Mutating a nanobody against a bacterial Hpt domain

Target, a bacterial Hpt domain-containing protein: MNDQPIFDKAGALERVEDDTELFFELIEMFFEDYDEQVTSIQSAISSSAAKELEETAHSIKSALGNIGAMKAYSLAYELEKLGREGSPNEGADLLGQLKESISLFQEEVESFRSSL

Starting nanobody, numbered sequentially along the chain: QVQLQESGGGTVQPGGSLKLSCSAAPELSYDINRMGWFRQAPGQEREFVAGILVYFRKTYYADSVKGRFTISRDNAMNAVYLQMNSVKAEDTAVYYCAAAVNFEFLRPEDGYDYWGQGTQVTVSS

In silico complex, binder last:
């Protein structure tokens, strides 16, 4: 889990068969929804809503895997497990780490965009 | 146990319409990354018809069905649909629903892990 990259560029490009235009379209779509998704996760944690935490973490986890944000994927998976196990109020630190990982991911993706 | 189940097949006249449905078992539906429709006529290889990226809701169509067929997914249901309009004799085939839980491909034609048993569509006068 700690060994996952911030941005698995090779894997992400392989999944879209090197179509960088498609990749960046998916990136734009992800960040259009990102703030709302984080707000939903925060709300689930604050209200101790285990099922909501599991479902919202699962959703963001799926998107993160598709775009190659593998460290964030692992953190979202841990949040999903907290919801499944009935411990949603324990998720604040993991959510903080998730947000940091996604910020770093965004920087790496922008660096990649600039190198083209 | 059945993971994907198609329904809605039948006989339809040329120019008519038909709606196919595919339901996924709840445990499979939770992990699905992509869904698609394929078809196979007798003596032919199975061919891609339509696909959808579940999270992003991005849709893809084979050239032969663009503008006539629509793939959609119901948010409240574990289901994907294929609306077939303006059908032609060449659309006669067994239609298969397919799903992938892997991240290996985001292109619509490859990498499906699960397949339904198929539903027959027959276009005849």
């Amino acid at each position: 889990m700690n060994d996952q990259p911030i941005f698995d560029k090779a894997g992400a490009l392989e999944r879209v068969e090197d179509d960088t235009e498609l990749f960046f379209e998916l990136i734009e779509m992800f960040f259009e929804d990102y703030d709302e998704q984080v707000t939903s996760i925060q709300s689930a944690i604050s209200s101790s809503a285990a099922k909501e935490l599991e479902e919202t973490a699962h959703s963001i986890k799926s998107a993160l895997g598709n775009i190659g944000a593998m460290k964030a994927y692992s953190l979202a998976y841990e949040l999903e497990k907290l919801g499944r196990e009935g411990s949603p109020n324990e998720g604040a630190d993991l959510l903080g780490q998730l947000k940091e990982s996604i910020s770093l991911f965004q920087e790496e993706v922008e660096s990649f965009r600039s190198s083209l | 146990q059945v993971q994907l189940q198609e329904s809605g097949g039948g006989t339809v006249q040329p120019g008519g319409s038909l709606k196919l449905s595919c339901s996924a078992a709840p445990e499979l539906s939770y992990d699905i990354n992509r869904m698609g429709w394929f078809r196979q006529a007798p003596g032919q290889e199975r061919e891609f018809v339509a696909g959808i990226l579940v999270y992003f809701r991005k849709t893809y169509y084979a050239d032969s069905v663009k503008g006539r067929f629509t793939i959609s997914r119901d948010n409240a249901m574990n289901a994907v649909y294929l609306q077939m309009n303006s059908v032609k004799a060449e659309d006669t085939a067994v239609y298969y629903c397919a799903a992938a839980v892997n991240f290996e491909f985001l292109r619509p034609e490859d990498g499906y892990d699960y397949w339904g048993q198929g539903t027959q569509v027959t276009v005849s006068s």

All structures and effects described here are model predictions, and none was tested by experiment.

The first step put glycine in place of Arg57 in the nanobody's CDR2, and the predicted effect was negative. Arg57 had made no stable contact with the target, yet the mutant could not be placed on it with confidence. Lost contacts therefore did not explain the result, though glycine may have loosened the loop. The starting sequence remained the working design.

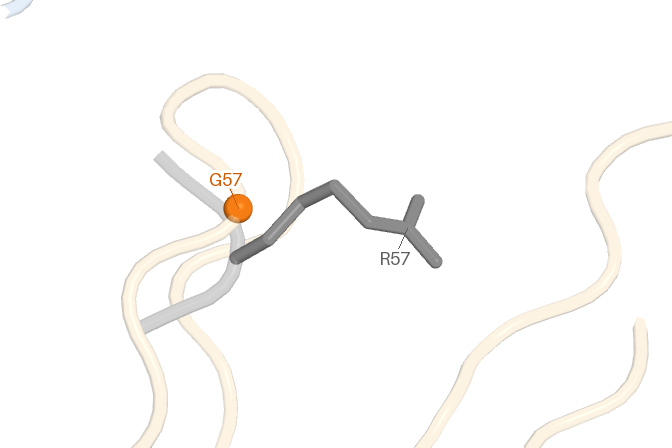
Glycine in place of Arg57, with no target residue near enough to draw; in the close-ups, old side chains are gray, new ones orange and target residues blue. In every panel, a dashed line is a polar contact in that particular model; the discussion ignores those that don't recur across predictions.

Phenylalanine in place of Tyr55, also in CDR2, had a positive predicted effect. The tyrosine had hydrogen-bonded to the target's Gln37 and rested against that residue and Ala63. Phenylalanine, lacking the hydroxyl, lay instead on the target's Ser59, Ser62 and Ala63, and an unfavorable approach of the binder's Asp110 to the target's Glu17 disappeared. Laying a ring over these small helix side chains may have been worth more than the hydrogen bond. Phe55 joined the working design.

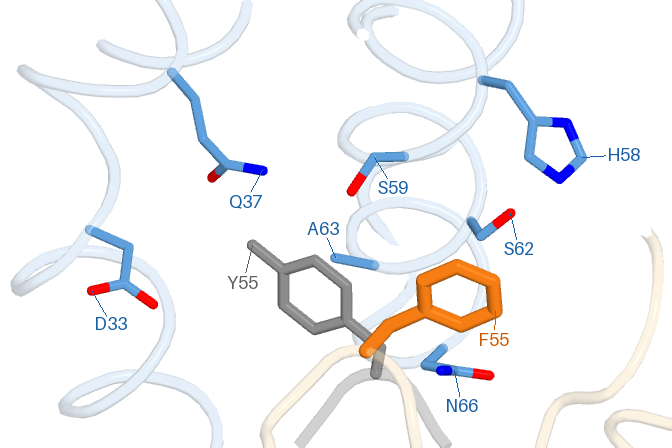
Phenylalanine in place of Tyr55, shown with target residues including Gln37, Ser59, Ser62 and Ala63.

With phenylalanine in place of Leu53 in CDR2, the predicted effect was strongly negative. The leucine had only grazed the target's Leu26, and the mutant yielded no reliable binding arrangement. A light contact need not mean spare room, and the larger, rigid ring may have crowded the loop or the target. Leu53 stayed.

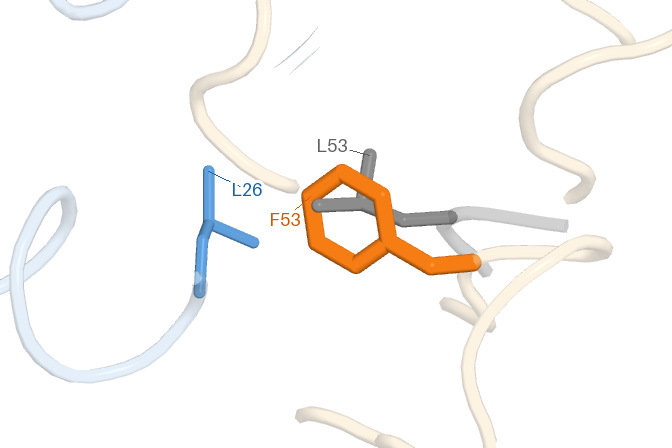
Phenylalanine in place of Leu53, beside the target's Leu26.

The next step tried phenylalanine in place of Leu106 in CDR3, with a large negative predicted effect. Leu106 had formed a backbone-to-backbone hydrogen bond with the target's Arg15, while its side chain sat against Arg15, Val16 and Asn66. With phenylalanine, the placement of the nanobody became uncertain, suggesting that this site suited the shape of leucine and could not readily take a ring. The mutation was dropped.

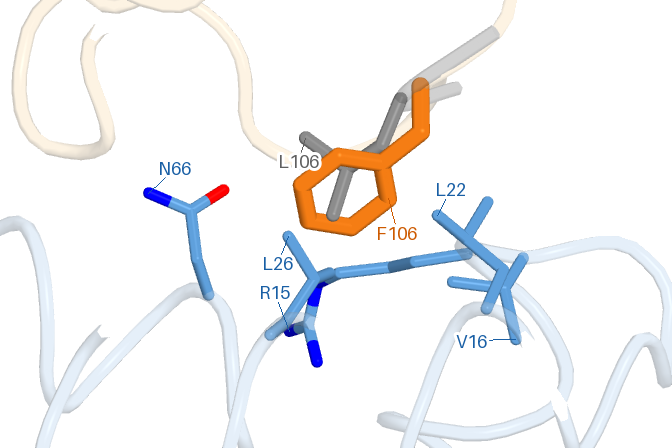
Phenylalanine in place of Leu106, with the target's Arg15, Val16, Leu22, Leu26 and Asn66.

Glycine in place of Arg57 was then combined with serine in place of Phe103 in CDR3, and the predicted effect was positive. Gly57 lightly brushed the target's Met29. Phe103 had leaned on the target's Arg15 and Asn66, whereas Ser103 made a backbone hydrogen bond to Arg15. The binder's Phe105 also settled against the target's Glu14 and Arg15, although the binder's Asn33 lost its hydrogen bond to Asn66, and Leu106 its packing on Arg15.

Removing a bulky ring may have let CDR3 reseat. However, serine was never tried alone, and glycine had been tried alone only before Phe55 was present, so neither could be given the credit. Both were carried forward.

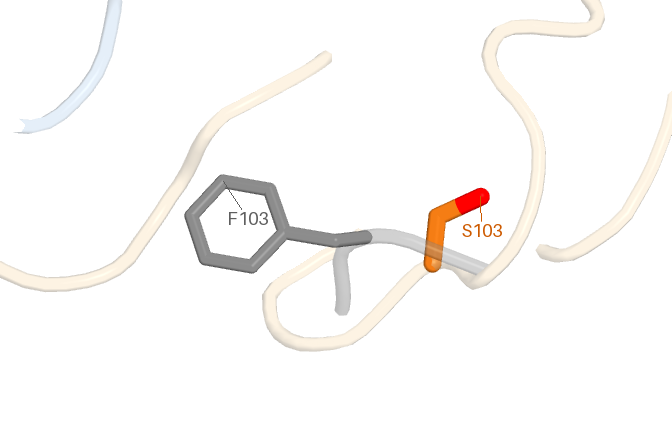
Serine in place of Phe103, with the old binder overlaid on the new pose and no target residue near enough to draw.

A positive predicted effect followed from leucine in place of Phe56 in CDR2. The phenylalanine had contacted the target's Leu26, Ala63, Asn66 and Ile67, and leucine kept these while also reaching Phe30. Elsewhere, the Asn33 hydrogen bond and the packing of Leu106 on Arg15 returned, and the binder's Leu53 closed on the target's Leu26. In exchange, the binder's Lys58 left the target's Leu22, and Phe105 left Glu14 and Arg15. A smaller aliphatic side chain probably fitted this largely hydrophobic patch better than a flat ring. The working design took on Leu56.

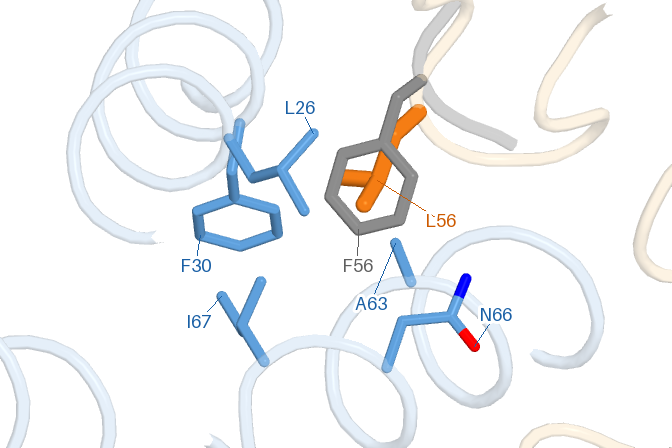
Leucine in place of Phe56, among the target's Leu26, Phe30, Ala63, Asn66 and Ile67.

For glutamine in place of Asn33 in CDR1, the predicted effect was neutral. The longer amide gave up the hydrogen bond to the target's Asn66 and only skimmed Ser62 and Asn66, while the binder's Leu56 lost contact with the target's Ile67. Neither interaction appeared essential. With nothing gained, Asn33 was retained.

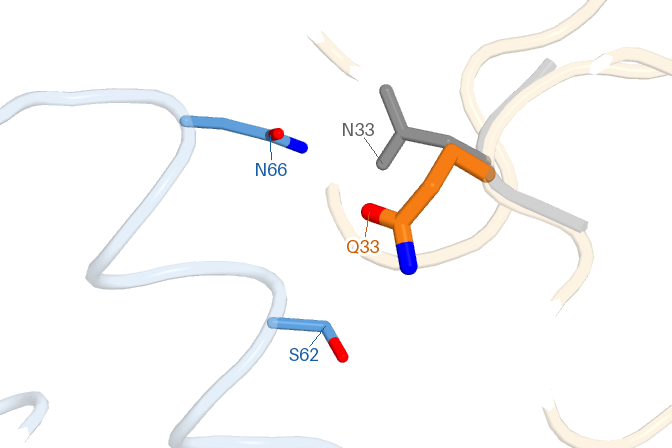
Glutamine in place of Asn33, near the target's Ser62 and Asn66.

Putting glutamine in place of Tyr60 in CDR2 gave a negative predicted effect. The tyrosine ring had covered the target's Leu22, but glutamine found no lasting partner, and Leu56 again parted from Ile67. Because that second loss had been tolerated in the previous step, uncovering the hydrophobic Leu22 was the likelier cause. Tyr60 was kept.

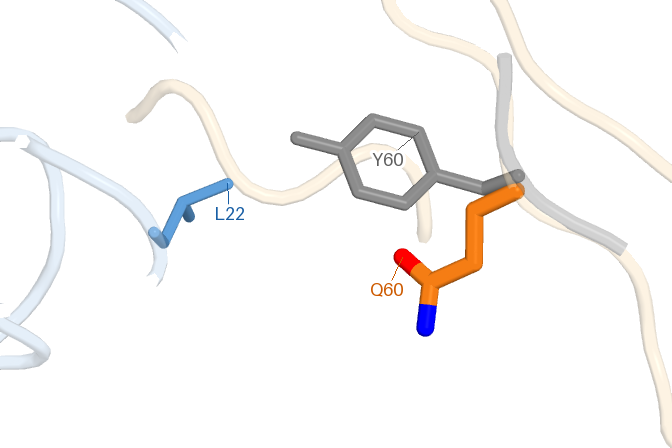
Glutamine in place of Tyr60, next to the target's Leu22.

Valine in place of Leu106 produced a negative predicted effect. The backbone hydrogen bond to the target's Arg15 survived, but the shorter side chain packed only on Val16, no longer reaching Arg15 or Asn66. The binder's Arg107 also lost its salt bridge to the target's Asp19, and the Leu56 contact with Ile67 lapsed. Valine seemed to fill the site too poorly, and the working design was unchanged.

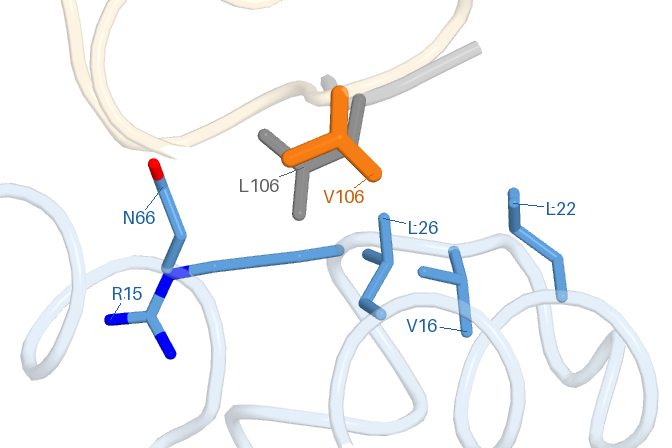
Valine in place of Leu106, with the target's Arg15, Val16, Leu22, Leu26 and Asn66.

The predicted effect of isoleucine in place of Leu106 was negative. Isoleucine preserved the backbone hydrogen bond and the packing on the target's Arg15, Val16 and Asn66, and even added Leu26; only the Leu56 contact with Ile67 went. These contacts did not readily account for the outcome. Like valine, isoleucine branches next to the backbone, which may have strained the loop. Together with the phenylalanine result, this suggested a need for leucine's particular shape, and Leu106 remained.

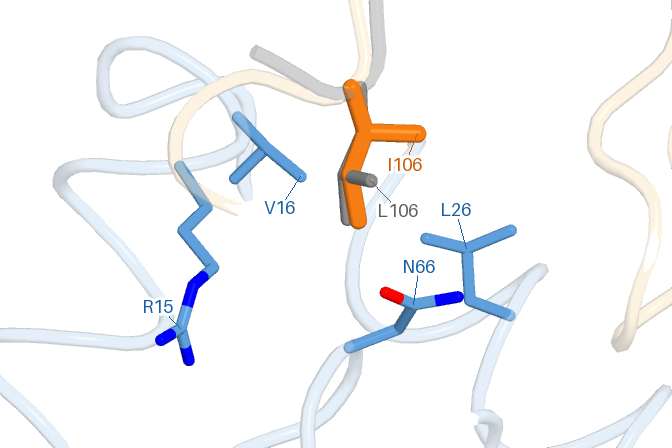
Isoleucine in place of Leu106, with the target's Arg15, Val16, Leu26 and Asn66.

Isoleucine in place of Leu56 came out essentially neutral in the prediction. It held on to the target's Leu26, Ala63 and Asn66, and traded Phe30 and Ile67 for Met29. This patch apparently accepted either aliphatic isomer, since hydrophobic surface was covered in both cases. The working design continued with leucine.

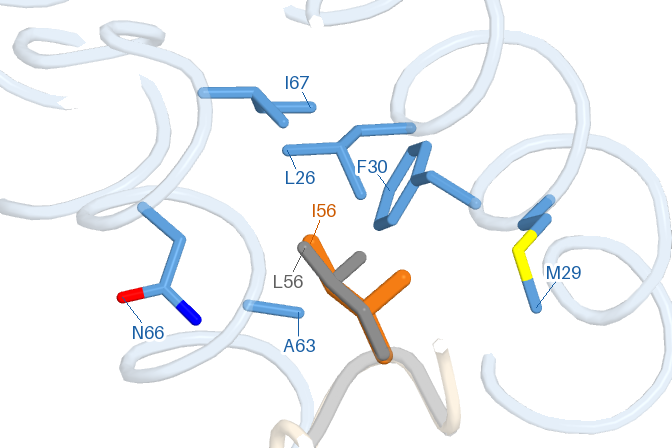
Isoleucine in place of Leu56, among the target's Leu26, Met29, Phe30, Ala63, Asn66 and Ile67.

When glutamate was put in place of Lys58 in CDR2, the predicted effect was sharply negative. The lysine had lain along the target's Glu25, Leu26 and Met29, forming a salt bridge with Glu25. No dependable complex emerged for the mutant. Reversing the charge presumably turned that attraction into repulsion, and Lys58 was left as it was.

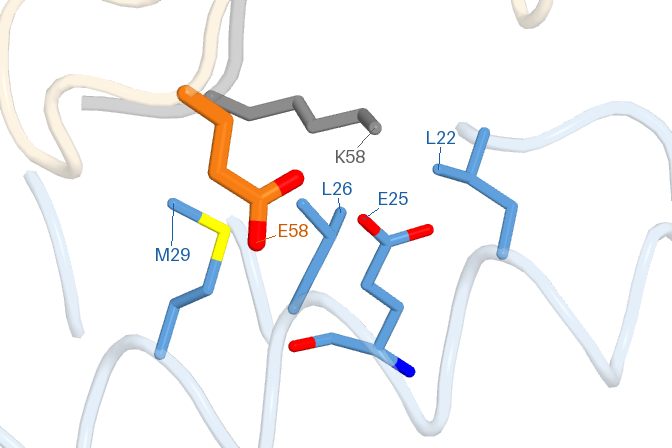
Glutamate in place of Lys58, overlaid on the earlier design's pose, with the target's Leu22, Glu25, Leu26 and Met29.

Isoleucine in place of Ser103, together with lysine in place of Glu104, had a strongly negative predicted effect. In the working design, Ser103 hydrogen-bonded through its backbone to the target's Arg15, and Glu104 made only glancing contact with Glu14 and Arg15. The double mutant could not be positioned with confidence. Branched bulk at 103 or a positive charge near Arg15 might have disturbed CDR3, but this step could not separate them. Neither was adopted.

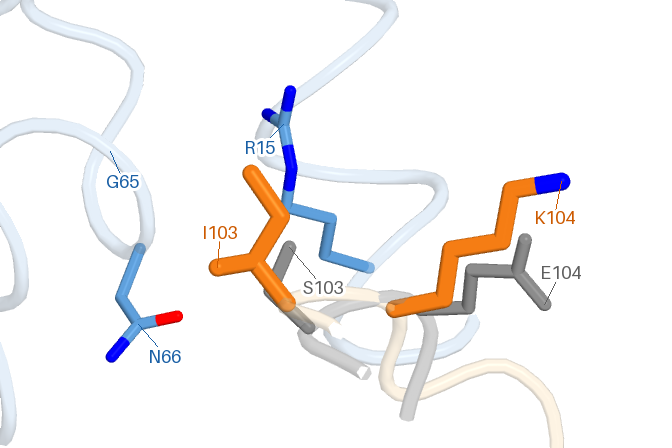
Isoleucine in place of Ser103 and lysine in place of Glu104, with the target's Arg15, Gly65 and Asn66.

Another CDR3 step paired aspartate in place of Arg107 with lysine in place of Asp110, for a roughly neutral predicted effect. Arg107 had rested on the target's Glu17 and formed a salt bridge with Asp19, while Asp110 had by then come close to the like-charged Glu17 again. Afterwards, Asp107 was the acid beside Glu17, and Lys110 had no consistent contact. The binder's Phe105 gained the target's Glu14, and Leu106 lost Val16. One repulsion had replaced another, and the missing salt bridge was either offset or of little weight. The pair was not kept.

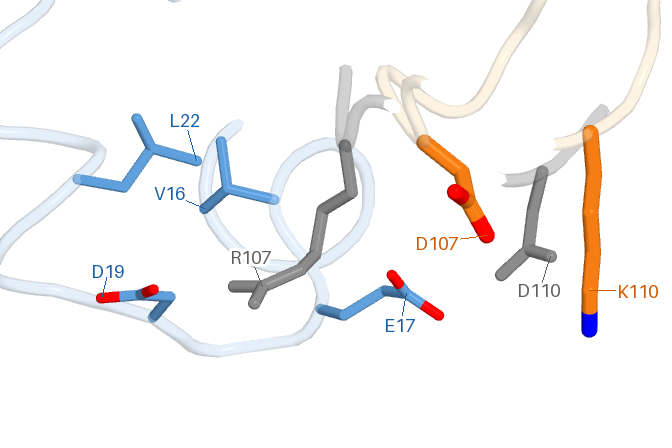
Aspartate in place of Arg107 and lysine in place of Asp110, with the target's Val16, Glu17, Asp19 and Leu22.

Leucine in place of Tyr30 in CDR1 was negative in its predicted effect. The tyrosine side chain had packed against the target's His58 and hydrogen-bonded to His58 and Glu80. Leucine retained only the backbone hydrogen bond to His58. This polar site probably rewarded both the ring and its hydroxyl, and Tyr30 stayed.

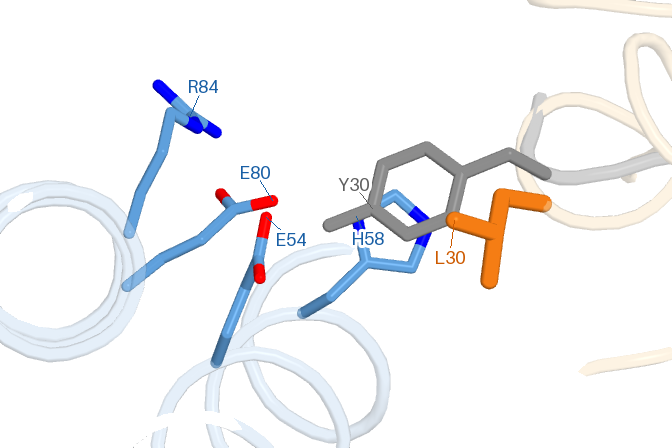
Leucine in place of Tyr30, with the target's Glu54, His58, Glu80 and Arg84.

The best design overall carried Phe55, Leu56, Gly57 and Ser103. Their combined predicted effect relative to the start was strongly positive, and the interface was modelled with confidence.

Final nanobody: QVQLQESGGGTVQPGGSLKLSCSAAPELSYDINRMGWFRQAPGQEREFVAGILVFLGKTYYADSVKGRFTISRDNAMNAVYLQMNSVKAEDTAVYYCAAAVNSEFLRPEDGYDYWGQGTQVTVSS

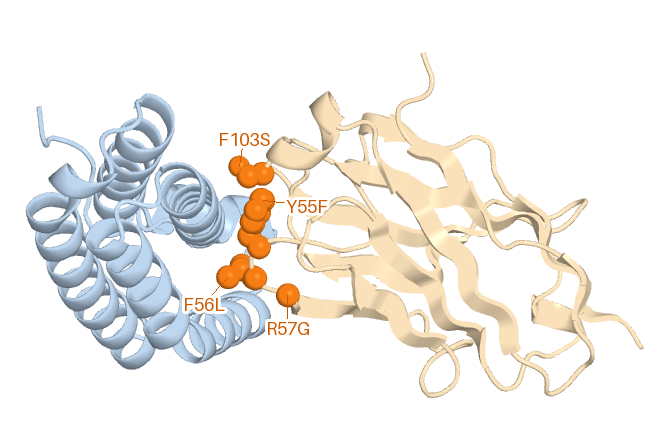
The final complex, with the target pale blue, the binder pale orange and side chains that differ from the start as orange spheres.

Against this target, the predictions favored a largely hydrophobic CDR2: phenylalanine at 55 over the target's Ser59, Ser62 and Ala63, leucine or isoleucine at 56 in the patch around its Leu26 and Ala63, leucine at 53, and tyrosine at 60 over its Leu22. Beside these, they favored a positive lysine at 58 facing the target's Glu25 and, in CDR1, a tyrosine at 30 engaging the target's His58 and Glu80. In CDR3, they preferred leucine at 106, with its backbone bonded to the target's Arg15, and serine at 103, though only as tested alongside Gly57.

Position 33 and the charge swap at 107 and 110 were more forgiving. The predictions argued against phenylalanine at 53 or 106, valine or isoleucine at 106, an acid at 58, losing the tyrosines at 30 and 60, and pairing Ile103 with Lys104.